The target was a replication protein from Formosa sp. Hel3_A1_48, possibly a single domain of it. The site takes in two helical stretches near the start of the chain, along with a strand and loop at its far end. The binder was a 73-residue helical minibinder.

Target sequence: MEINKQYASWLNTYKWNYFITLRSNYKYNYMTVRTWMKNLFNKQTSVTRVFFATERDKGDWKSNHTHVLISSKKTITYSELKKTFSCSVGDYQIINDNEGVTKYVTKFMGKNIDYGFKGDF

Starting binder: DKIEELKKKLKKLAKEVAKEAKSGGASIEEVFKKITKEMKKVAKEIIGDDDDAWFDYEELVMAFLEFVESAMQ

A model of the two together, with the target as the first chain:
Amino acid sequence: MEINKQYASWLNTYKWNYFITLRSNYKYNYMTVRTWMKNLFNKQTSVTRVFFATERDKGDWKSNHTHVLISSKKTITYSELKKTFSCSVGDYQIINDNEGVTKYVTKFMGKNIDYGFKGDF
Amino acid sequence: DKIEELKKKLKKLAKEVAKEAKSGGASIEEVFKKITKEMKKVAKEIIGDDDDAWFDYEELVMAFLEFVESAMQ
Repeated sequence: MEINKQYASWLNTYKWNYFITLRSNYKYNYMTVRTWMKNLFNKQTSVTRVFFATERDKGDWKSNHTHVLISSKKTITYSELKKTFSCSVGDYQIINDNEGVTKYVTKFMGKNIDYGFKGDF
Repeated sequence: DKIEELKKKLKKLAKEVAKEAKSGGASIEEVFKKITKEMKKVAKEIIGDDDDAWFDYEELVMAFLEFVESAMQ
């Protein structure tokens, strides 16, 4: 079984509430993303867990984006998430298809993608 | 200091889990769920409320998950 499918199955055992995409006009690395997640937990105390994966477009550093799955005890609006991050927040979704989103965010794992998690796993 | 103690204990745990998982035929999903719970338990005893150490913990867990996955093949 491919590693991305194994990670998707694992992540699907947790309930995810929100999906977002983070983008920056500047190059960023995994430390920047982890700092963004630390700030999320500090500013949105209802957040219990996150999984994040940074996709890097070939030859276009400016197209890098980070997919984030968020579990939260209470509602978090798009406006609240936008105020949380110093980078661009897009693709905000309230998750209805847990299996679909976990497959989506893991589809490129094993292909030089930075990923991580924080919180209650 | 705390990080070195944590690294040693998590390394031992990852090796034990990988050995059991390989011989027992457990799914990666079951293994990952087990090892993350066990690693968090160990980490909580060592690093408590040290936010900086928890950053290091998260990085270590990802490395050990990759190790376990590789060992299970």

Every structure and binding effect described here was predicted by computation, not measured. Each design mutated the best binder so far, called the working design, and was compared with it. The starting binder had no reliable placement on the target.

## Design 1: position 59

The Glu59→Leu variant was predicted to bind more weakly than the starting binder. It replaced an acid on the third helix with a hydrophobic side chain. Neither version docked convincingly, so no contact could account for the difference, and the mutation was dropped.

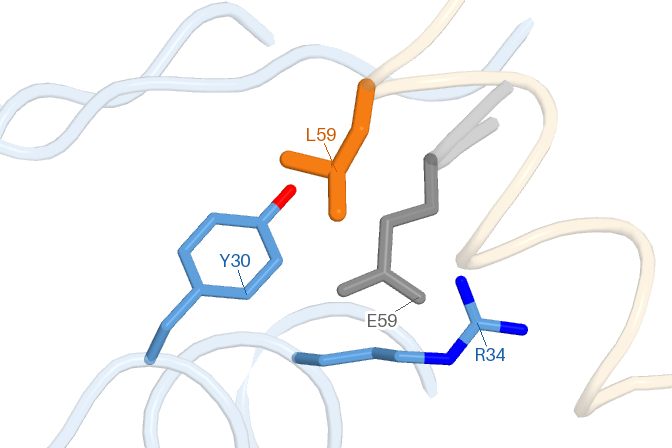
Glu59→Leu beside target Tyr30 and Arg34, with the old side chain in gray, the new one in orange and target residues in blue. Throughout, dashed lines are the polar contacts of just the one model drawn; the text follows the consensus of the predictions, so the two can differ.

## Design 2: position 58

The modelled grip of the Glu58→Phe variant loosened. With an aromatic ring in place of this third-helix acid, the binder's position remained uncertain and offered no explanation. Glu58 stayed.

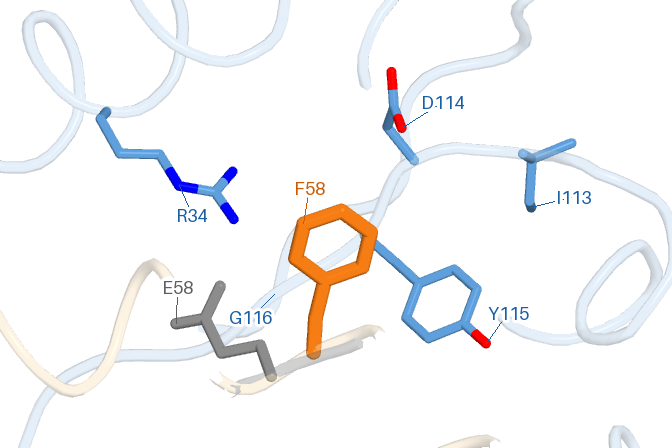
Glu58→Phe near target Arg34, Tyr115 and Gly116, with the old binder laid onto the new pose.

## Design 3: positions 40, 58 and 62

With Lys40→Arg/Glu58→Leu/Met62→Tyr, binding was expected to weaken. One mutation lay on the second helix and two on the third. Again there was no trustworthy complex to interpret, and none of the three was carried forward.

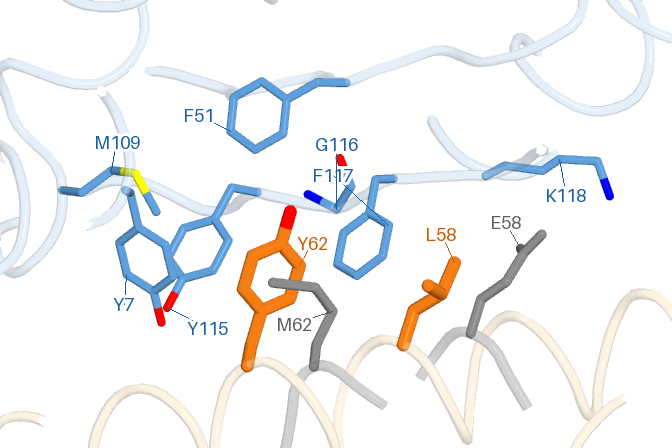
Met62→Tyr and Glu58→Leu near target Tyr7, Tyr115, Phe117 and Lys118.

## Design 4: position 13

Leu13→Ile made predicted binding stronger. The binder now took up a defined position, although Ile13, on the first helix, had no consistent contact with the target. The branched isomer may have adjusted how the binder's own helices packed, but the contacts did not show why it helped. This became the working design.

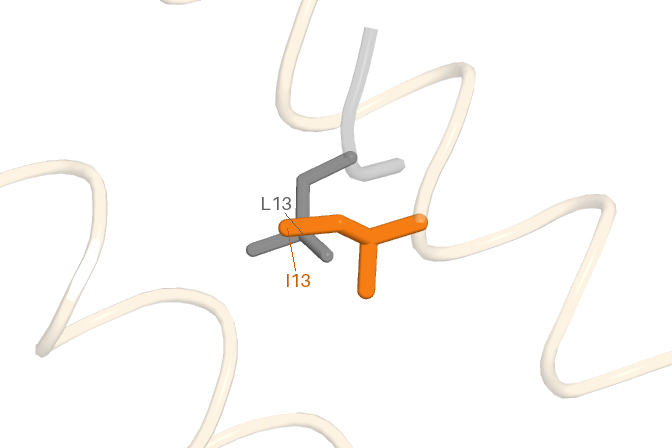
Leu13→Ile, with no target residue close enough to be drawn.

## Design 5: positions 29, 55 and 69

The Glu29→Ala/Phe55→Asp/Glu69→Ile variant was predicted to bind more strongly than the working design. On the third helix, Phe55 had rested against target Arg34, whereas Asp55 formed salt bridges with both Arg34 and Lys38. Further along, Ile69 gave up the glutamate's hydrogen bond to target Gln6 and packed against Ile3 and Tyr7. On the second helix, Glu29 had leaned on target Ser9 and Thr13, while Ala29 only grazed them and Trp10.

An acid facing basic residues and a hydrocarbon facing hydrophobic ones both made chemical sense, though their contributions could not be separated. All three mutations were kept.

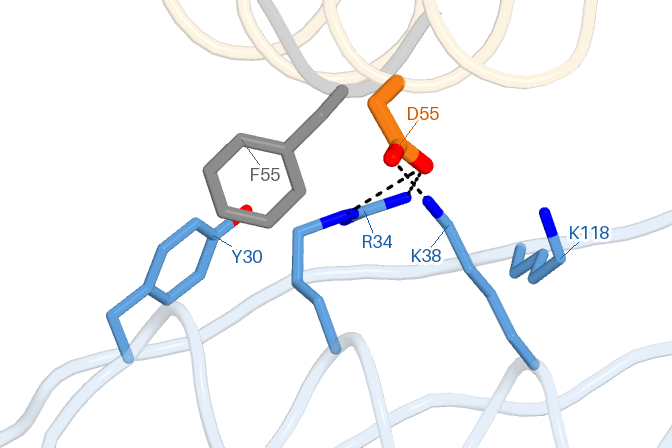
Phe55→Asp among target Tyr30, Arg34, Lys38 and Lys118.

## Design 6: positions 29, 33 and 55

The computed grip of the Ala29→Leu/Lys33→Ile/Asp55→Glu variant loosened. Leu29 packed against target Trp10, but Ile33, on the second helix, could not reproduce the lysine's hydrogen bonds to target Thr13. The longer Glu55 paired with target Lys38 and no longer with Arg34. Elsewhere, binder Lys40, Leu65 and Ile69 each lost a contact. The missing polar links probably outweighed the new packing, and the set was discarded.

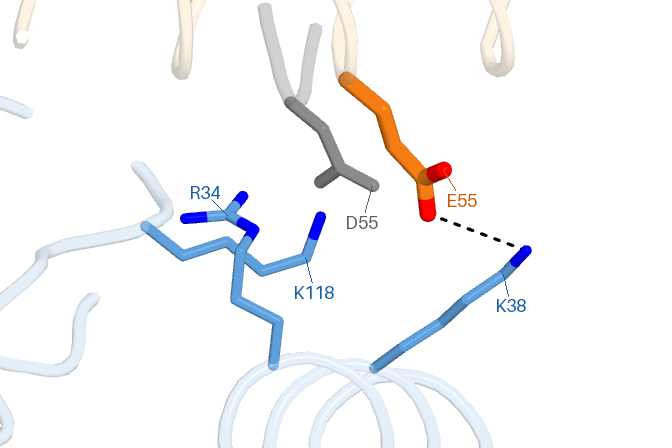
Asp55→Glu facing target Arg34, Lys38 and Lys118.

## Design 7: position 40

With Lys40→Arg alone, binding was expected to strengthen greatly. This second-helix lysine already hydrogen-bonded to the backbone of target Gly119 and formed a salt bridge with Asp120. Arginine preserved both and also packed against Asp120. Binder Glu58 gained its own hydrogen bond to the Gly119 backbone, while Ala29 and Thr36 settled against target Ser9 and Trp10, respectively.

The broad guanidinium group may have held the target's terminal loop better, helping both helices to seat. The same mutation had brought no net gain in Design 3, with different companions and an undocked parent. Here it was kept.

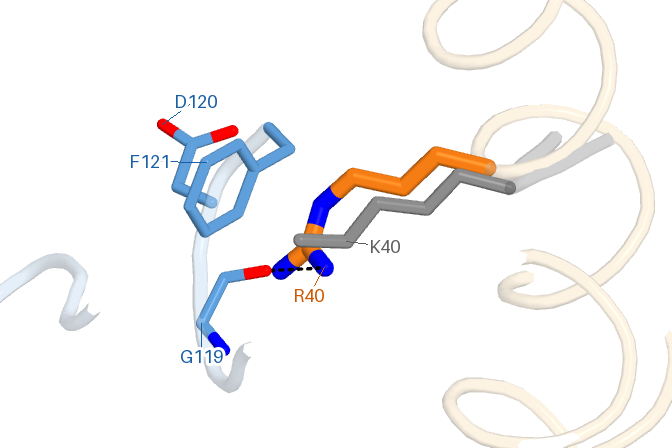
Lys40→Arg against target Gly119, Asp120 and Phe121.

## Design 8: position 66

Glu66→Asp made predicted binding stronger. The glutamate, on the third helix, had hydrogen-bonded to target Tyr115, and the shorter aspartate bonded to both Tyr115 and Tyr7. Binder Thr36 also gained a hydrogen bond to the backbone of target Phe121, while Glu59 packed against Arg34 and Leu65 against Tyr7. Removing one methylene seemed to position the acid for both tyrosines. Asp66 joined the working design.

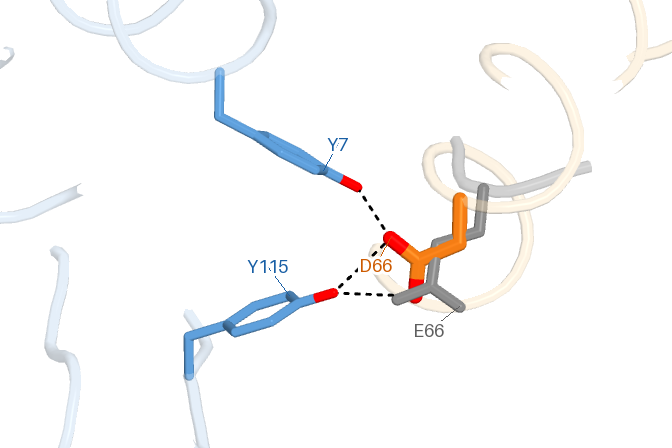
Glu66→Asp with target Tyr7 and Tyr115.

## Design 9: positions 32, 55 and 58

The Phe32→Ile/Asp55→Pro/Glu58→Arg variant was predicted to bind far more weakly, and it no longer docked reliably. Phe32, on the second helix, had packed against target Tyr7 and Trp10. Asp55 and Glu58 had between them formed salt bridges with target Arg34, Lys38 and Lys118. Removing both acids, adding a positive charge and putting proline in a helix could each have hurt, as could losing the ring. The working design stood.

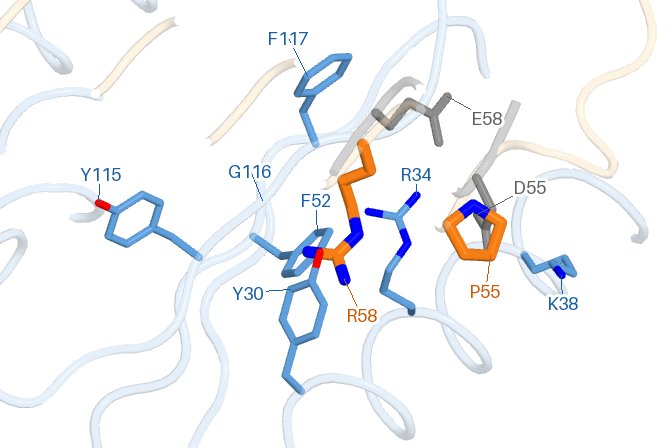
Glu58→Arg and Asp55→Pro near target Arg34, Lys38 and Phe117, with the variant laid onto the earlier design's pose.

## Design 10: positions 29, 58 and 69

The modelled grip of the Ala29→Leu/Glu58→Val/Ile69→Val variant loosened sharply, and its placement became uncertain. Valine could not replace Glu58's salt bridges to target Arg34 and Lys118. Position 69 had less reach toward target Ile3, Gln6 and Tyr7, while position 29 added bulk beside Ser9. Losing the acid was a plausible cause, though not an isolated one. All three were dropped.

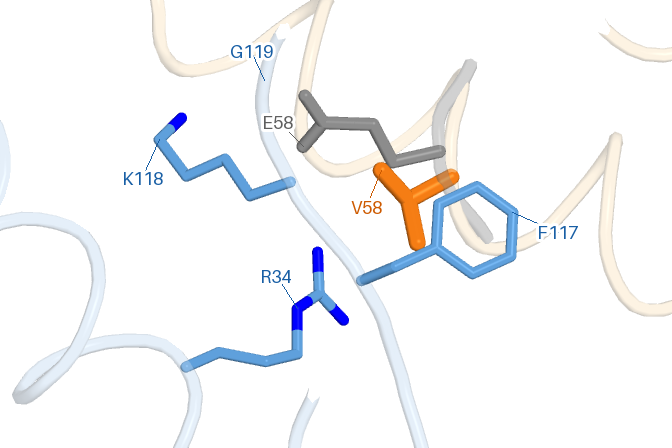
Glu58→Val near target Arg34, Phe117, Lys118 and Gly119.

## Design 11: positions 32, 59 and 60

With Phe32→Leu/Glu59→Gln/Leu60→Met, binding was expected to stay about the same. Leu32 still touched target Trp10 but no longer Tyr7. Gln59 packed against target Tyr30 and Arg34 as the glutamate had, and position 60 remained off the interface. Binder Thr36 gained a hydrogen bond to target Tyr14, while Asp55 lost its salt bridge to Lys118. Gains and losses may have cancelled, and the working design was unchanged.

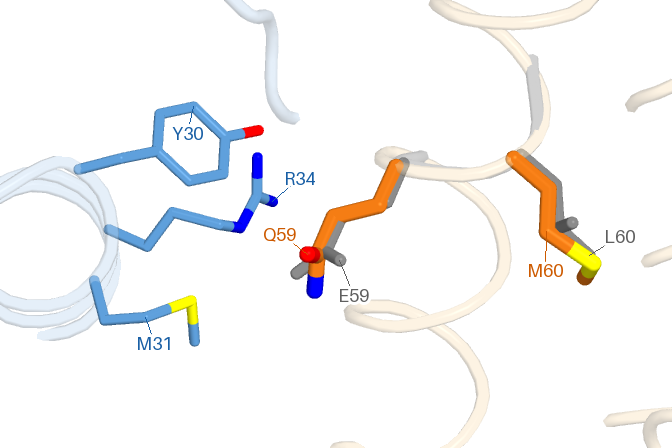
Glu59→Gln and Leu60→Met near target Tyr30, Met31 and Arg34.

## Design 12: positions 21, 59, 64 and 69

Ala21→Gly/Glu59→Gln/Phe64→Leu/Ile69→Leu made predicted binding stronger. Position 21, on the first helix, and position 64, on the third, had no lasting target contact before or after. Gln59 still lay against target Tyr30 and Arg34, and Leu69 against Ile3, Gln6 and Tyr7. Binder Ala29 gained packing against target Trp10, but Asp55 lost its bridge to Lys118 and Leu65 drew away from Tyr7. These shifts did not explain the gain. All four mutations were carried forward.

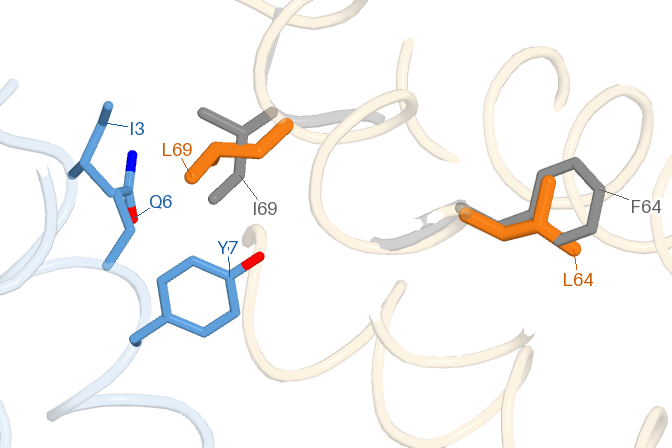
Ile69→Leu and Phe64→Leu, shown with target Ile3, Gln6 and Tyr7.

## Design 13: position 58

The Glu58→Arg variant was predicted to bind more weakly than the working design. Arginine still packed against target Phe117 and Lys118, but the salt bridges to Arg34 and Lys118 and the hydrogen bond to the Gly119 backbone were gone. Its positive charge now sat close to Lys118. Binder Thr36, Gln59 and Met62 also lost contacts, although Leu65 regained target Tyr7. Attraction had apparently turned to repulsion, and Glu58 was retained.

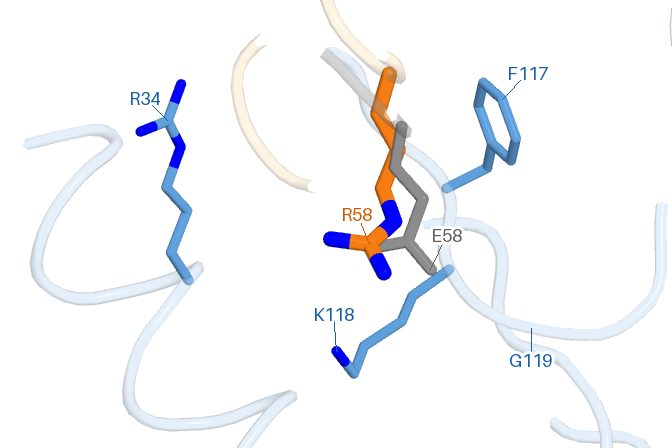
Glu58→Arg beside target Arg34, Phe117, Lys118 and Gly119.

## Design 14: position 58

The computed grip of the Glu58→Tyr variant loosened. Tyrosine packed against target Arg34, Phe117 and Lys118 and kept a hydrogen bond to the Gly119 backbone, but could form neither salt bridge. Binder Asp55 and Gln59 also lost contacts with target Arg34, and Met62 with Tyr7. Since even a neutral replacement fared worse, the negative charge itself seemed to matter. The mutation was dropped.

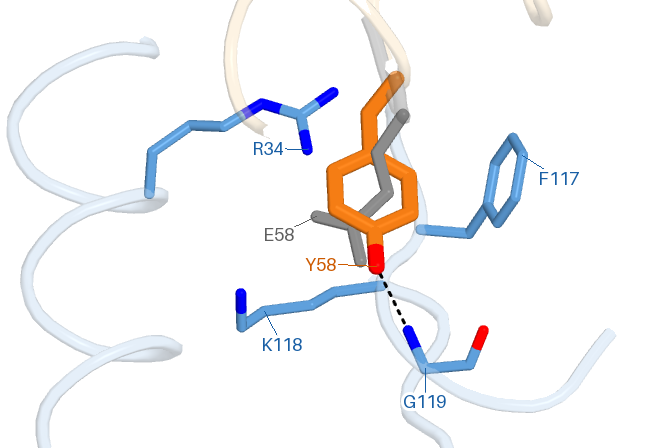
Glu58→Tyr beside target Arg34, Phe117, Lys118 and Gly119.

## Design 15: positions 58, 62, 65 and 69

With Glu58→Lys/Met62→Phe/Leu65→Asn/Leu69→Thr, binding was expected to weaken greatly, and no dependable complex emerged. Besides reversing the charge at 58, the set remodelled the third helix's hydrophobic face. Flexible Met62, which had fitted against target Tyr7, Tyr115, Gly116 and Phe117, became a rigid ring. Polar residues replaced Leu65 against target Trp10 and Leu69 against Ile3, Gln6 and Tyr7. Any of these could have contributed, and none was kept.

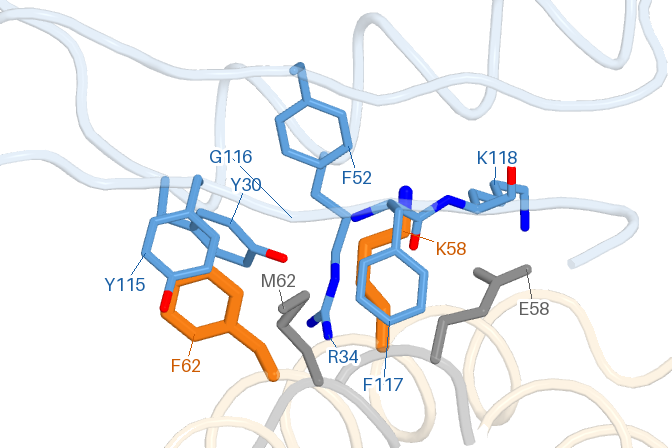
Glu58→Lys and Met62→Phe near target Arg34, Tyr115, Phe117 and Lys118.

## Design 16: positions 29, 58, 66 and 69

Ala29→Phe/Glu58→Tyr/Asp66→Met/Leu69→Tyr made predicted binding much weaker. Phe29 extended its packing to target Thr13, but Tyr58 again lacked the salt bridges. Met66 traded hydrogen bonds with target Tyr7 and Tyr115 for packing against Ile3 and Tyr7, and Tyr69 lost touch with Tyr7. Binder Asp52 gained a salt bridge to target Lys38, while Asp55 lost its bridge to Arg34. Added bulk did not appear to compensate for the missing polar bonds, and the set was discarded.

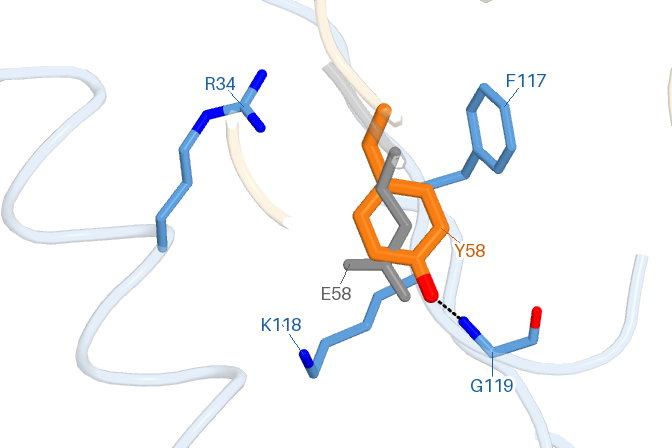
Glu58→Tyr, one of the combined mutations, near target Arg34, Phe117, Lys118 and Gly119.

## Design 17: position 28

The Ile28→Gln variant was predicted to bind more weakly than the working design. Both side chains packed against target Gln6 from the second helix, and binder Thr36 even gained contact with Trp10. The contacts therefore left the loss unexplained, although a polar amide may suit this partly hydrophobic surface less well. Ile28 stayed.

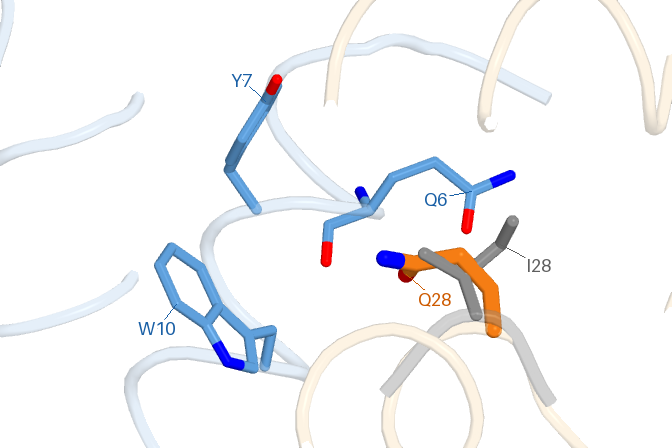
Ile28→Gln near target Gln6, Tyr7 and Trp10.

## What the predictions favor

Design 12 was the best overall, with a confidently modelled interface and far stronger predicted binding than the start. It carried Leu13→Ile/Ala21→Gly/Glu29→Ala/Lys40→Arg/Phe55→Asp/Glu59→Gln/Phe64→Leu/Glu66→Asp/Glu69→Leu.

Final binder: DKIEELKKKLKKIAKEVAKEGKSGGASIAEVFKKITKEMRKVAKEIIGDDDDAWDDYEQLVMALLDFVLSAMQ

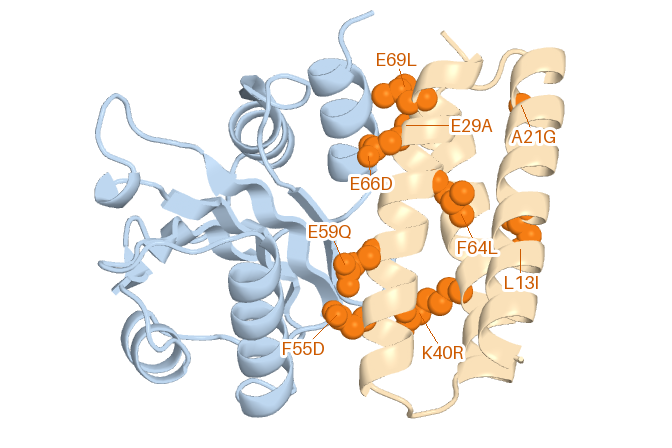
The whole final complex, with the target in pale blue, the binder in pale orange and side chains that differ from the start as orange spheres.

The predictions favored charge matching through the binder's second and third helices: Arg40 for target Gly119 and Asp120, Glu58 for Arg34 and Lys118, and Asp55 for Arg34 and Lys38. They also favored a short acid at 66 linking target Tyr7 and Tyr115. Single mutations supported the choices at 40, 58 and 66, whereas Asp55 was only tested in combination. Binder Lys33 and Thr36 supplied further hydrogen bonds, to target Thr13 and Phe121.

Alongside these, the favored binder laid hydrophobic Ile28, Phe32, Val61, Met62, Leu65 and Leu69 over the surface formed by target Ile3, Gln6, Tyr7, Trp10 and Phe117, with a small alanine at 29.

The clearest thing to avoid was replacing Glu58, since every design that did so was predicted to bind more weakly. A polar residue at 28 was also disfavored. The case against bulk at 29, polar residues at 65 and 69, or removing the hydrogen bonds at 33 and 66 was less certain, because those mutations only came in groups.